The target is an excisionase family DNA binding protein from Microbacteriaceae, possibly a single domain of it: MISTLEEARRSPVATLTLKEAGQILGINPRTVSGAIAAGEVPAVRFGRRVLIPRERFIAMLDGRTAVTR

The starting binder is a nanobody of 125 residues: QVQLVESGGGVVQPGRSLRLSCAASGSTSSIKVMGWYRQAPGKQRELVASISIIDSSTNYADSVKGRFTISRDNSKNTMYLQMNSLKPEDTAVYYCYAIVIEEGPDGTAERDDYWGQGTQVTVSS

Structure prediction before any mutation:
């Protein structure tokens, strides 16, 4: 289970679950899903499934952290 | 399952105003975005306005910016579209829509889109 940004950086898996993204962000998965729908968290759609690309998620946080400091 | 019911459509003269309502019922706790699309005869359905349920941020088509305002009443699961300074080009069937995202059994997200039946808006002299 990925729960920190450092664990996400080391993961060999291309995607994150809603729970993993929520744990990294410090918010619940329902809030992550809202952010996906609003276009605030990167996502790709395959039919009904919505996937969080790990590298784009990390890049968002690196850039957002650098900008908002 | 989510049901969406529009109301407030009608026939109005150019320059007048109209307010559309969309009431959501059923399993509404997973709705993340609500909004309006419209479709004029012979044209593709186009986004008019949307609102995030999470942070109330809004998005508008360029053709309606400054004239239309989307809003919602959290306590009633009802969304509104205030349409001011209406033009003949606004004539269309207006559809309420909602985006639902839930966690699937494998921890990924599953998205479903819901549509209302549509309400006719006609702007004519």
């Amino acid at each position: 289970m990925i729960s920190t940004l450092e664990e996400a950086r080391r993961s060999p898996v291309a995607t994150l679950t809603l729970k993993e993204a929520g744990q990294i962000l410090g918010i619940n998965p329902r809030t992550v899903s809202g952010a996906i729908a609003a276009g605030e968290v990167p996502a790709v759609r395959f039919g009904r499934r919505v996937l969080i690309p790990r590298e784009r998620f990390i890049a968002m946080l690196d850039g957002r952290t650098a900008v908002t400091r | 399952q989510v049901q969406l019911v529009e109301s407030g459509g009608g026939v109005v003269q150019p320059g007048r105003s109209l307010r559309l309502s969309c009431a959501a019922s059923g399993s509404t706790s997973s709705i993340k975005v609500m909004g309006w699309y419209r479709q004029a005869p012979g044209k593709q359905r186009e986004l008019v306005a949307s609102i995030s349920i999470i942070d109330s941020s809004t998005n508008y088509a360029d053709s309606v910016k400054g004239r239309f305002t989307i809003s919602r009443d959290n306590s009633k699961n009802t969304m509104y579209l205030q349409m001011n300074s209406l033009k003949p080009e606004d004539t269309a069937v207006y559809y309420c829509y909602a985006i639902v995202i839930e966690e699937g059994p494998d921890g990924t997200a599953e998205r479903d889109d819901y549509w209302g039946q549509g309400t006719q808006v006609t702007v004519s002299s």

The site on the target takes in helical residues L18 and K19 and a helical stretch from P29 to A38, strand residues R45, R49 and V50, and loop residues T17, E40 and R48. The nanobody's CDR1 and CDR2 lie against the region from R30 to E40, while its long CDR3 reaches from the helices to the arginine-rich strands. Numbering runs sequentially along each chain and follows no antibody scheme.

Every structure and every change in binding described here comes from a computer model's assessment of predicted interfaces, and none is measured. Each design is built on the best one so far, the incumbent, and compared with it.

What does A109G, in the binder's CDR3, do to the starting design? Predicted affinity increases. A109 packs against the target's L18 and V50 and makes a backbone hydrogen bond with V50. Glycine gives up the packing and keeps the bond. The methyl group is evidently dispensable, and a more flexible backbone may settle more comfortably against the target's strand. This design becomes the incumbent.

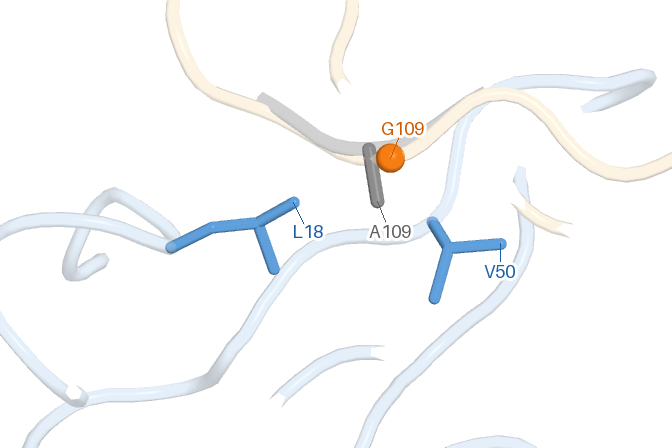
A109G beside the target's L18 and V50, with the old side chain in gray, the new one in orange and target residues in blue. Only one of the repeated predictions is pictured each time, with dashes for its possible hydrogen bonds; the text counts only contacts that most of the models share.

How does the binder fare with R111W, further along CDR3? It ranks about the same. R111 lies against the target's V50 and R45, close to the latter's like charge, and bonds backbone to backbone with R48. Tryptophan preserves the packing and the bond, removes the charge and also reaches A37. These apparent advantages bring no clear gain here, and the replacement is not kept.

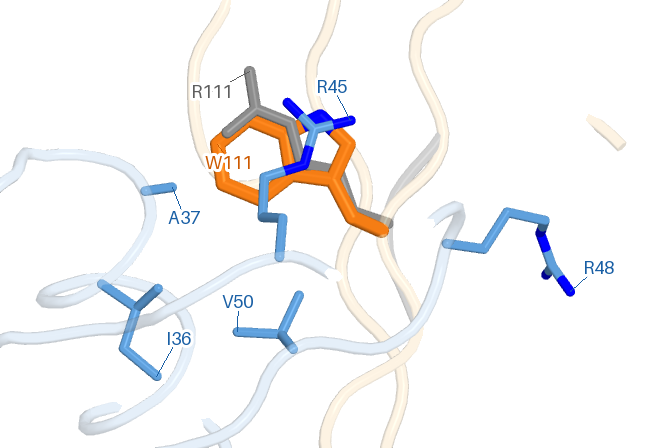
R111W with the target's I36, A37, R45, R48 and V50.

What comes of I54L/G109F, which changes CDR2 and CDR3 together? This design is predicted to bind far more weakly. In the incumbent, I54 rests on the target's G34, and G109 holds the backbone bond to V50. With the replacements, the model cannot place the binder reliably, so there are no new contacts to interpret. A phenyl ring may be too bulky where glycine does better than alanine, but I54L could share the blame.

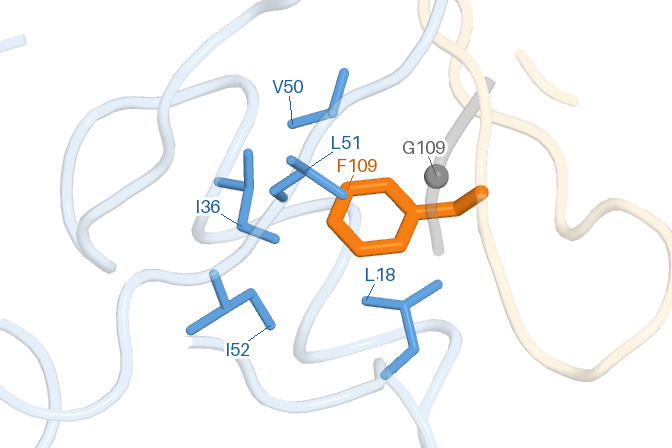
G109F with the target's L18, I36, V50, L51 and I52.

And D55S, in CDR2? The design ranks better. D55 puts a negative charge near the target's E40, which is also negative, whereas the neutral serine only grazes that residue. Relief of repulsion is the likely explanation, since no substantial new contact forms. D55S joins A109G in the incumbent.

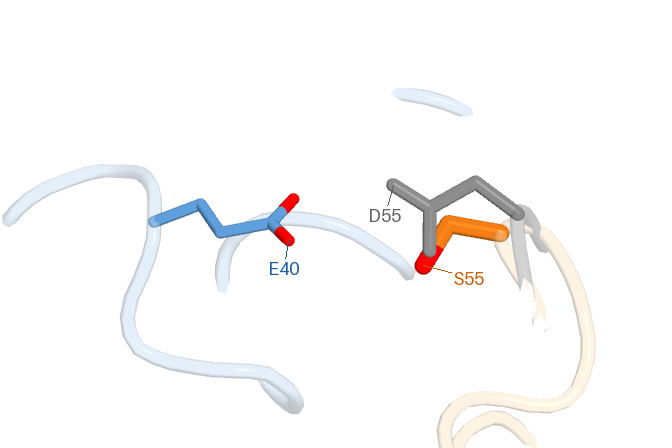
D55S near the target's E40.

Where does the CDR3 pair G104F/D113N leave the design? Predicted affinity is essentially unchanged. N113 loses the salt bridge that aspartate makes with the target's R45. G104 only brushes R49, and F104 has no lasting contact with the target.

Elsewhere, the binder's E103 gains packing on P29 and R30 and a hydrogen bond to S33. The binder also loses the hydrogen bond from K32 to S33, the salt bridge from D106 to R49 and the packing of T108 on L51. Gains and losses may be cancelling, and the incumbent stays.

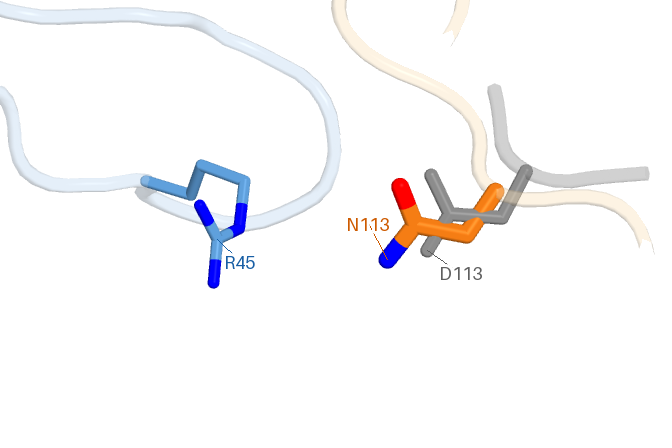
D113N, from the G104F/D113N design, with the target's R45.

What does D113N do by itself? Predicted affinity decreases sharply. Asparagine is close to aspartate in size but has no charge, and the salt bridge to the target's R45 dwindles to a faint contact. That charge pair appears to matter a great deal. The comparison also suggests that G104F makes up for its loss in the previous design. D113 is retained.

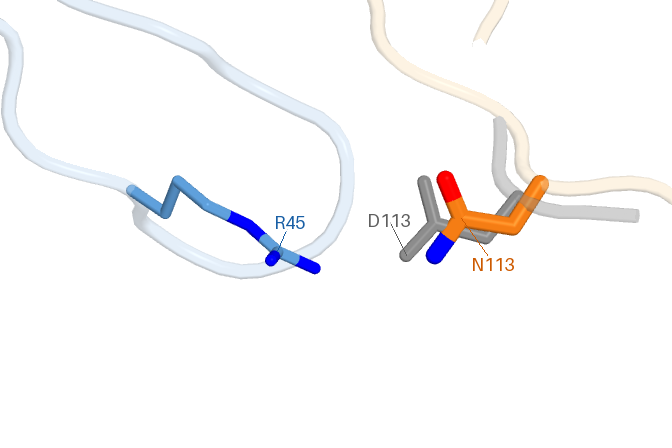
D113N as a single replacement, with the target's R45.

What is the effect of R111T, which puts a small polar residue in CDR3? The design is expected to be a weaker binder. Threonine keeps the backbone bond to the target's R48 and packs on R45, R48 and V50, with no like charge to oppose R45. Removing the positive charge is therefore not enough. Since tryptophan is tolerated and threonine is not, the position may need a large side chain to cover this surface. The incumbent is unchanged.

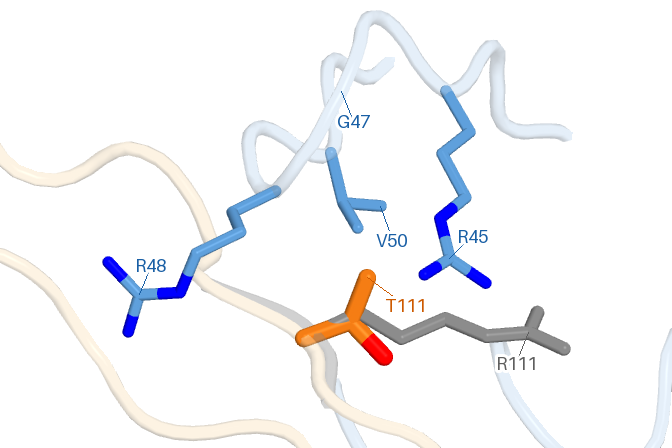
R111T with the target's R45, G47, R48 and V50.

How do G104F and R111W behave together, as G104F/R111W? The binder is predicted to bind more tightly. In place of arginine's like-charge encounter with the target's R45, W111 spreads over I36, A37, V50 and R45, and the backbone bond to R48 survives. Such a largely nonpolar patch suits a broad aromatic ring.

F104 again makes no persistent target contact, yet its neighbour E103 again picks up P29, R30 and S33. The binder's D106 loses its salt bridge to R49, while T108 comes off L51 and E110 off R49. The shift at E103 appears in both designs containing F104, suggesting that phenylalanine reshapes the loop. R111W alone made little difference on an earlier incumbent, so the gain may come from F104 or from the combination. Both replacements are carried forward.

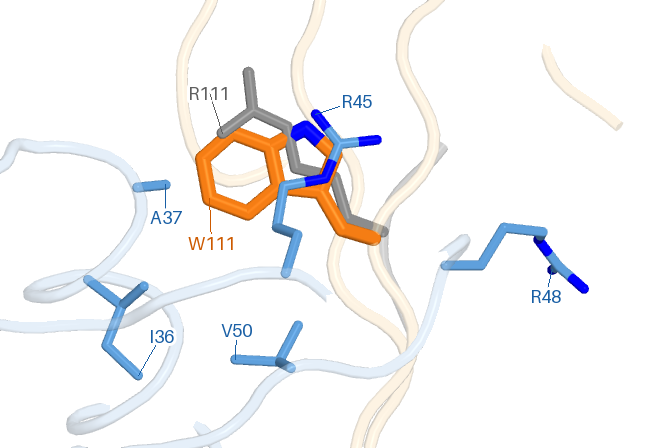
R111W, from the G104F/R111W design, with the target's I36, A37, R45, R48 and V50.

What happens with S29G, in the binder's CDR1? Predicted affinity hardly moves. Neither serine nor glycine stays in contact with the target, so removing this side chain has little to disturb. The incumbent keeps its serine.

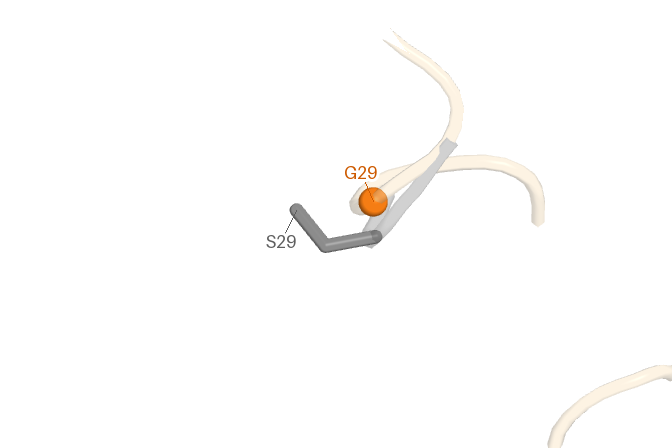
S29G, with no target residue close enough to be drawn.

What about D113E, which lengthens an acidic CDR3 side chain by one carbon? Predicted affinity is lower. Glutamate still forms the salt bridge with the target's R45, so the contacts alone do not explain the drop. The longer chain may pair with poorer geometry or lose more freedom in doing so. Aspartate remains, having outranked both a change of charge and a change of length.

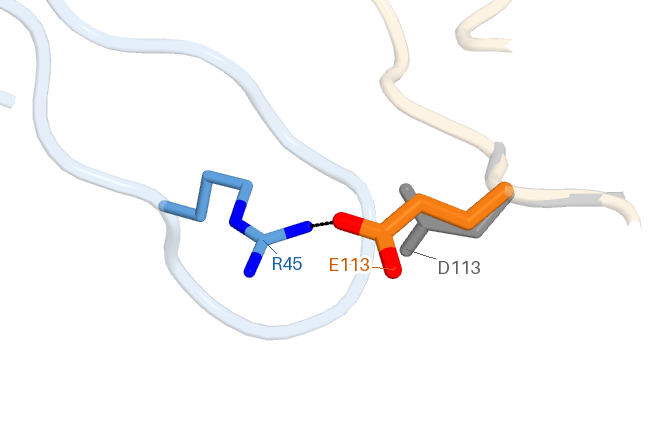
D113E with the target's R45.

How does the design respond to G107K/G109R, which swaps CDR3 glycines for basic residues? It ranks far worse. In the incumbent, G107 makes backbone hydrogen bonds with the target's L18 and K19, as G109 does with V50. The altered binder has no dependable modelled position on the target. Long side chains could obstruct this close backbone approach, and positive charges could be repelled by such a basic site, though the two replacements cannot be judged separately. Both glycines stay.

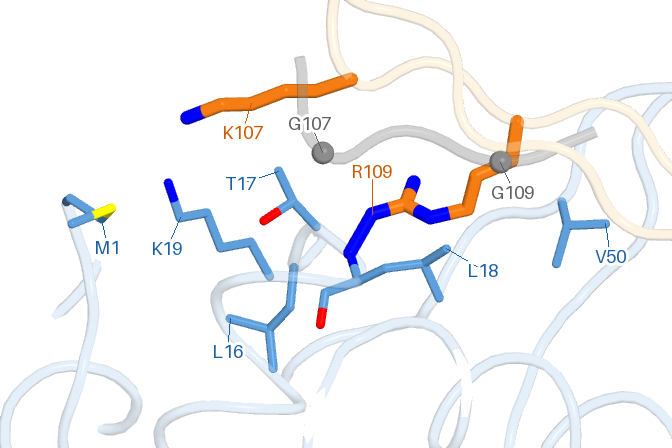
G107K and G109R with the target's M1, L16, T17, L18, K19 and V50.

What follows from S29W/S52M, which enlarges a side chain in each of CDR1 and CDR2? This design is predicted to bind more weakly. The binder's S29 has no regular partner on the target, and S52 scarcely reaches A38. After replacement, W29 makes a hydrogen bond to R30 involving the backbone, and M52 packs on A38. The added contacts do not account for the decline, and it is unclear which replacement is responsible. Neither is adopted.

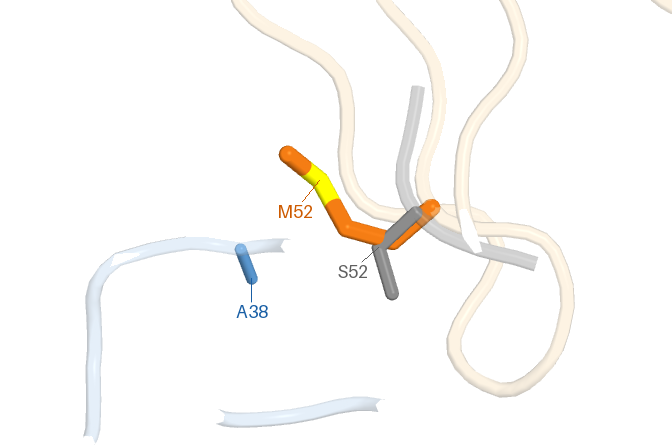
S52M, from the S29W/S52M design, with the target's A38.

Where does S57T, in CDR2, come out? It ranks level with the incumbent. Serine makes only glancing contact with the target's E40, and threonine has no consistent contact at all. An extra methyl group at the rim of the interface seems to matter little, and it is not taken up.

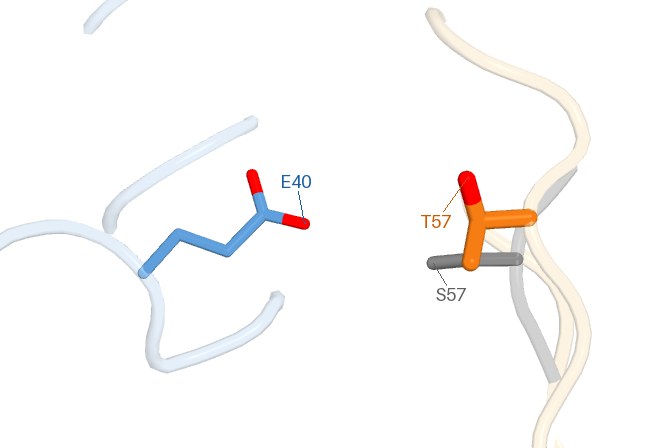
S57T near the target's E40.

And if CDR1 carries S29R? There is no appreciable change in predicted affinity. Arginine, like the serine it replaces, finds no stable partner on the target. With glycine also neutral, this binder position looks peripheral, and the incumbent stands.

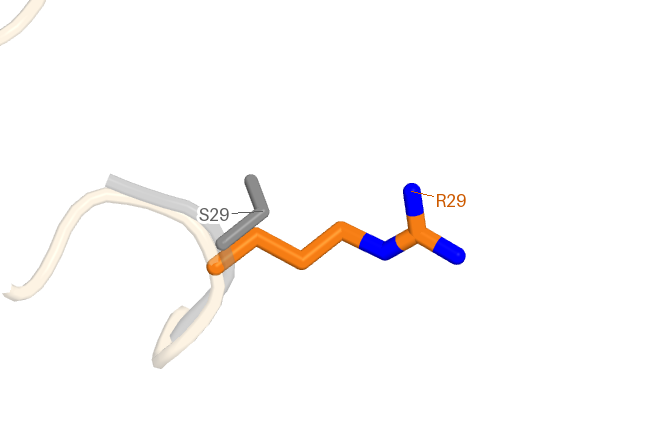
S29R, with no target residue near enough to be shown.

What results when E110I/D112V turns acidic CDR3 residues into hydrophobic ones? The design is expected to bind about as well as the incumbent. E110 and D112 each pack on the target's R48 and form a salt bridge with it. I110 packs on R48 and R49 instead, and V112 hardly meets R48. The binder's E103 also loses P29, G107 its bond to K19, and W111 its contact with I36.

Charge pairing with R48 thus seems less important than pairing with R45, perhaps because packing along the arginines' hydrocarbon stems can substitute for it. The incumbent keeps its acidic residues.

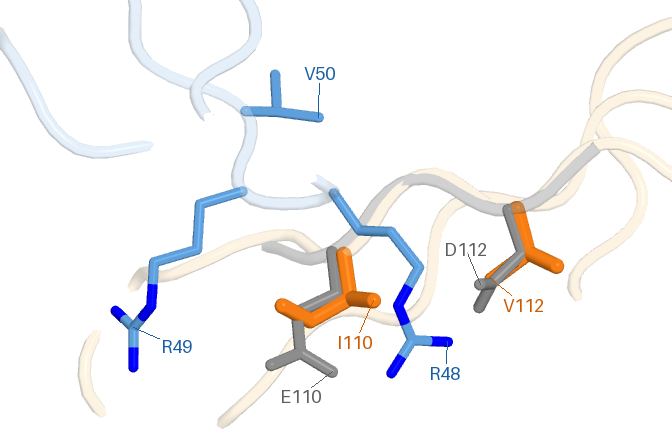
E110I and D112V with the target's R48, R49 and V50.

What is the outcome of K32R/G107L, spanning CDR1 and CDR3? Predicted affinity is much lower. K32 hydrogen bonds to the target's S33 and packs on S33, G34 and A37. R32 keeps the bond but trades A37 for R30, bringing like charges together. L107 retains the backbone bond to L18 and loses the one to K19.

The binder's E103 also comes off R30, while I54 gains R30 and T31, and S57 bonds to E40. Repulsion and a disturbed backbone fit are both plausible causes, and this design cannot separate them. It is set aside.

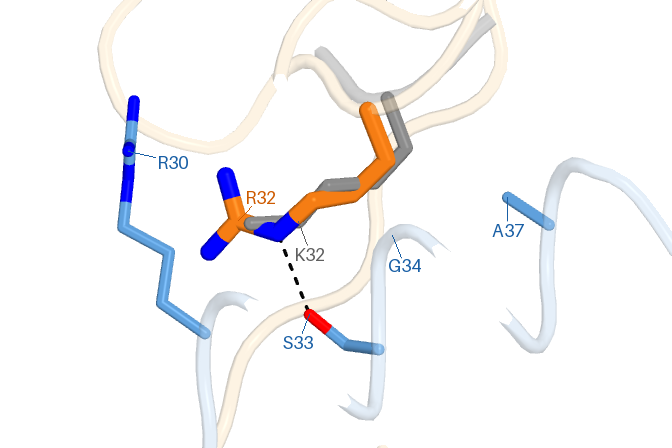
K32R, from the K32R/G107L design, with the target's R30, S33, G34 and A37.

The best design overall is D55S/G104F/A109G/R111W. It ranks far better than the start, and its predicted interface carries moderate confidence.

Its sequence is: QVQLVESGGGVVQPGRSLRLSCAASGSTSSIKVMGWYRQAPGKQRELVASISIISSSTNYADSVKGRFTISRDNSKNTMYLQMNSLKPEDTAVYYCYAIVIEEFPDGTGEWDDYWGQGTQVTVSS

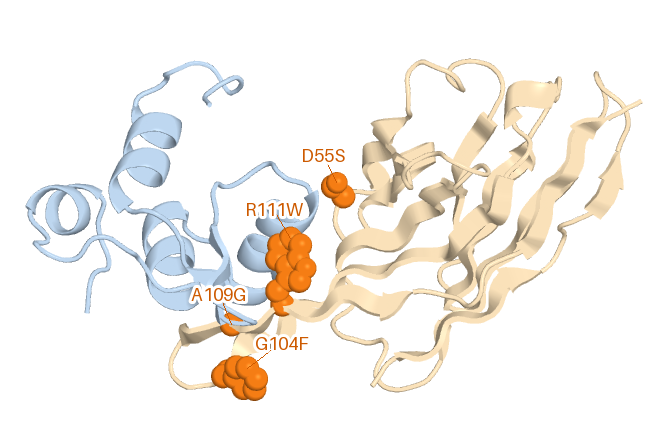
The final complex, with the target in pale blue, the binder in pale orange and the side chains that differ from the start as orange spheres.

For this target, the predictions favor a CDR3 that lies close enough to bond backbone to backbone with L18, K19, R48 and V50. Glycine is favored at binder position 109 and is the safest choice at 107. Aspartate at 113, paired with the target's R45, is preferred to either asparagine or glutamate. Position 111 appears to need a large side chain, and the best design combines tryptophan there with phenylalanine at 104, which probably acts through the shape of the loop.

On the target's helix, the modelled interface rests on the binder's K32 and E103 hydrogen bonding to S33, with the nonpolar V33, I99 and I101 gathered around A37. Near the target's E40, a neutral serine at binder position 55 is favored over aspartate. Positions 29 and 57 offer little in the variants tried, and 110 and 112 together tolerate hydrophobic residues. The predictions argue against crowding the CDR3 glycines, shrinking 111 or altering D113, and they suggest caution about positive charge near the target's R30, although the evidence on crowding and on R30 comes only from paired replacements.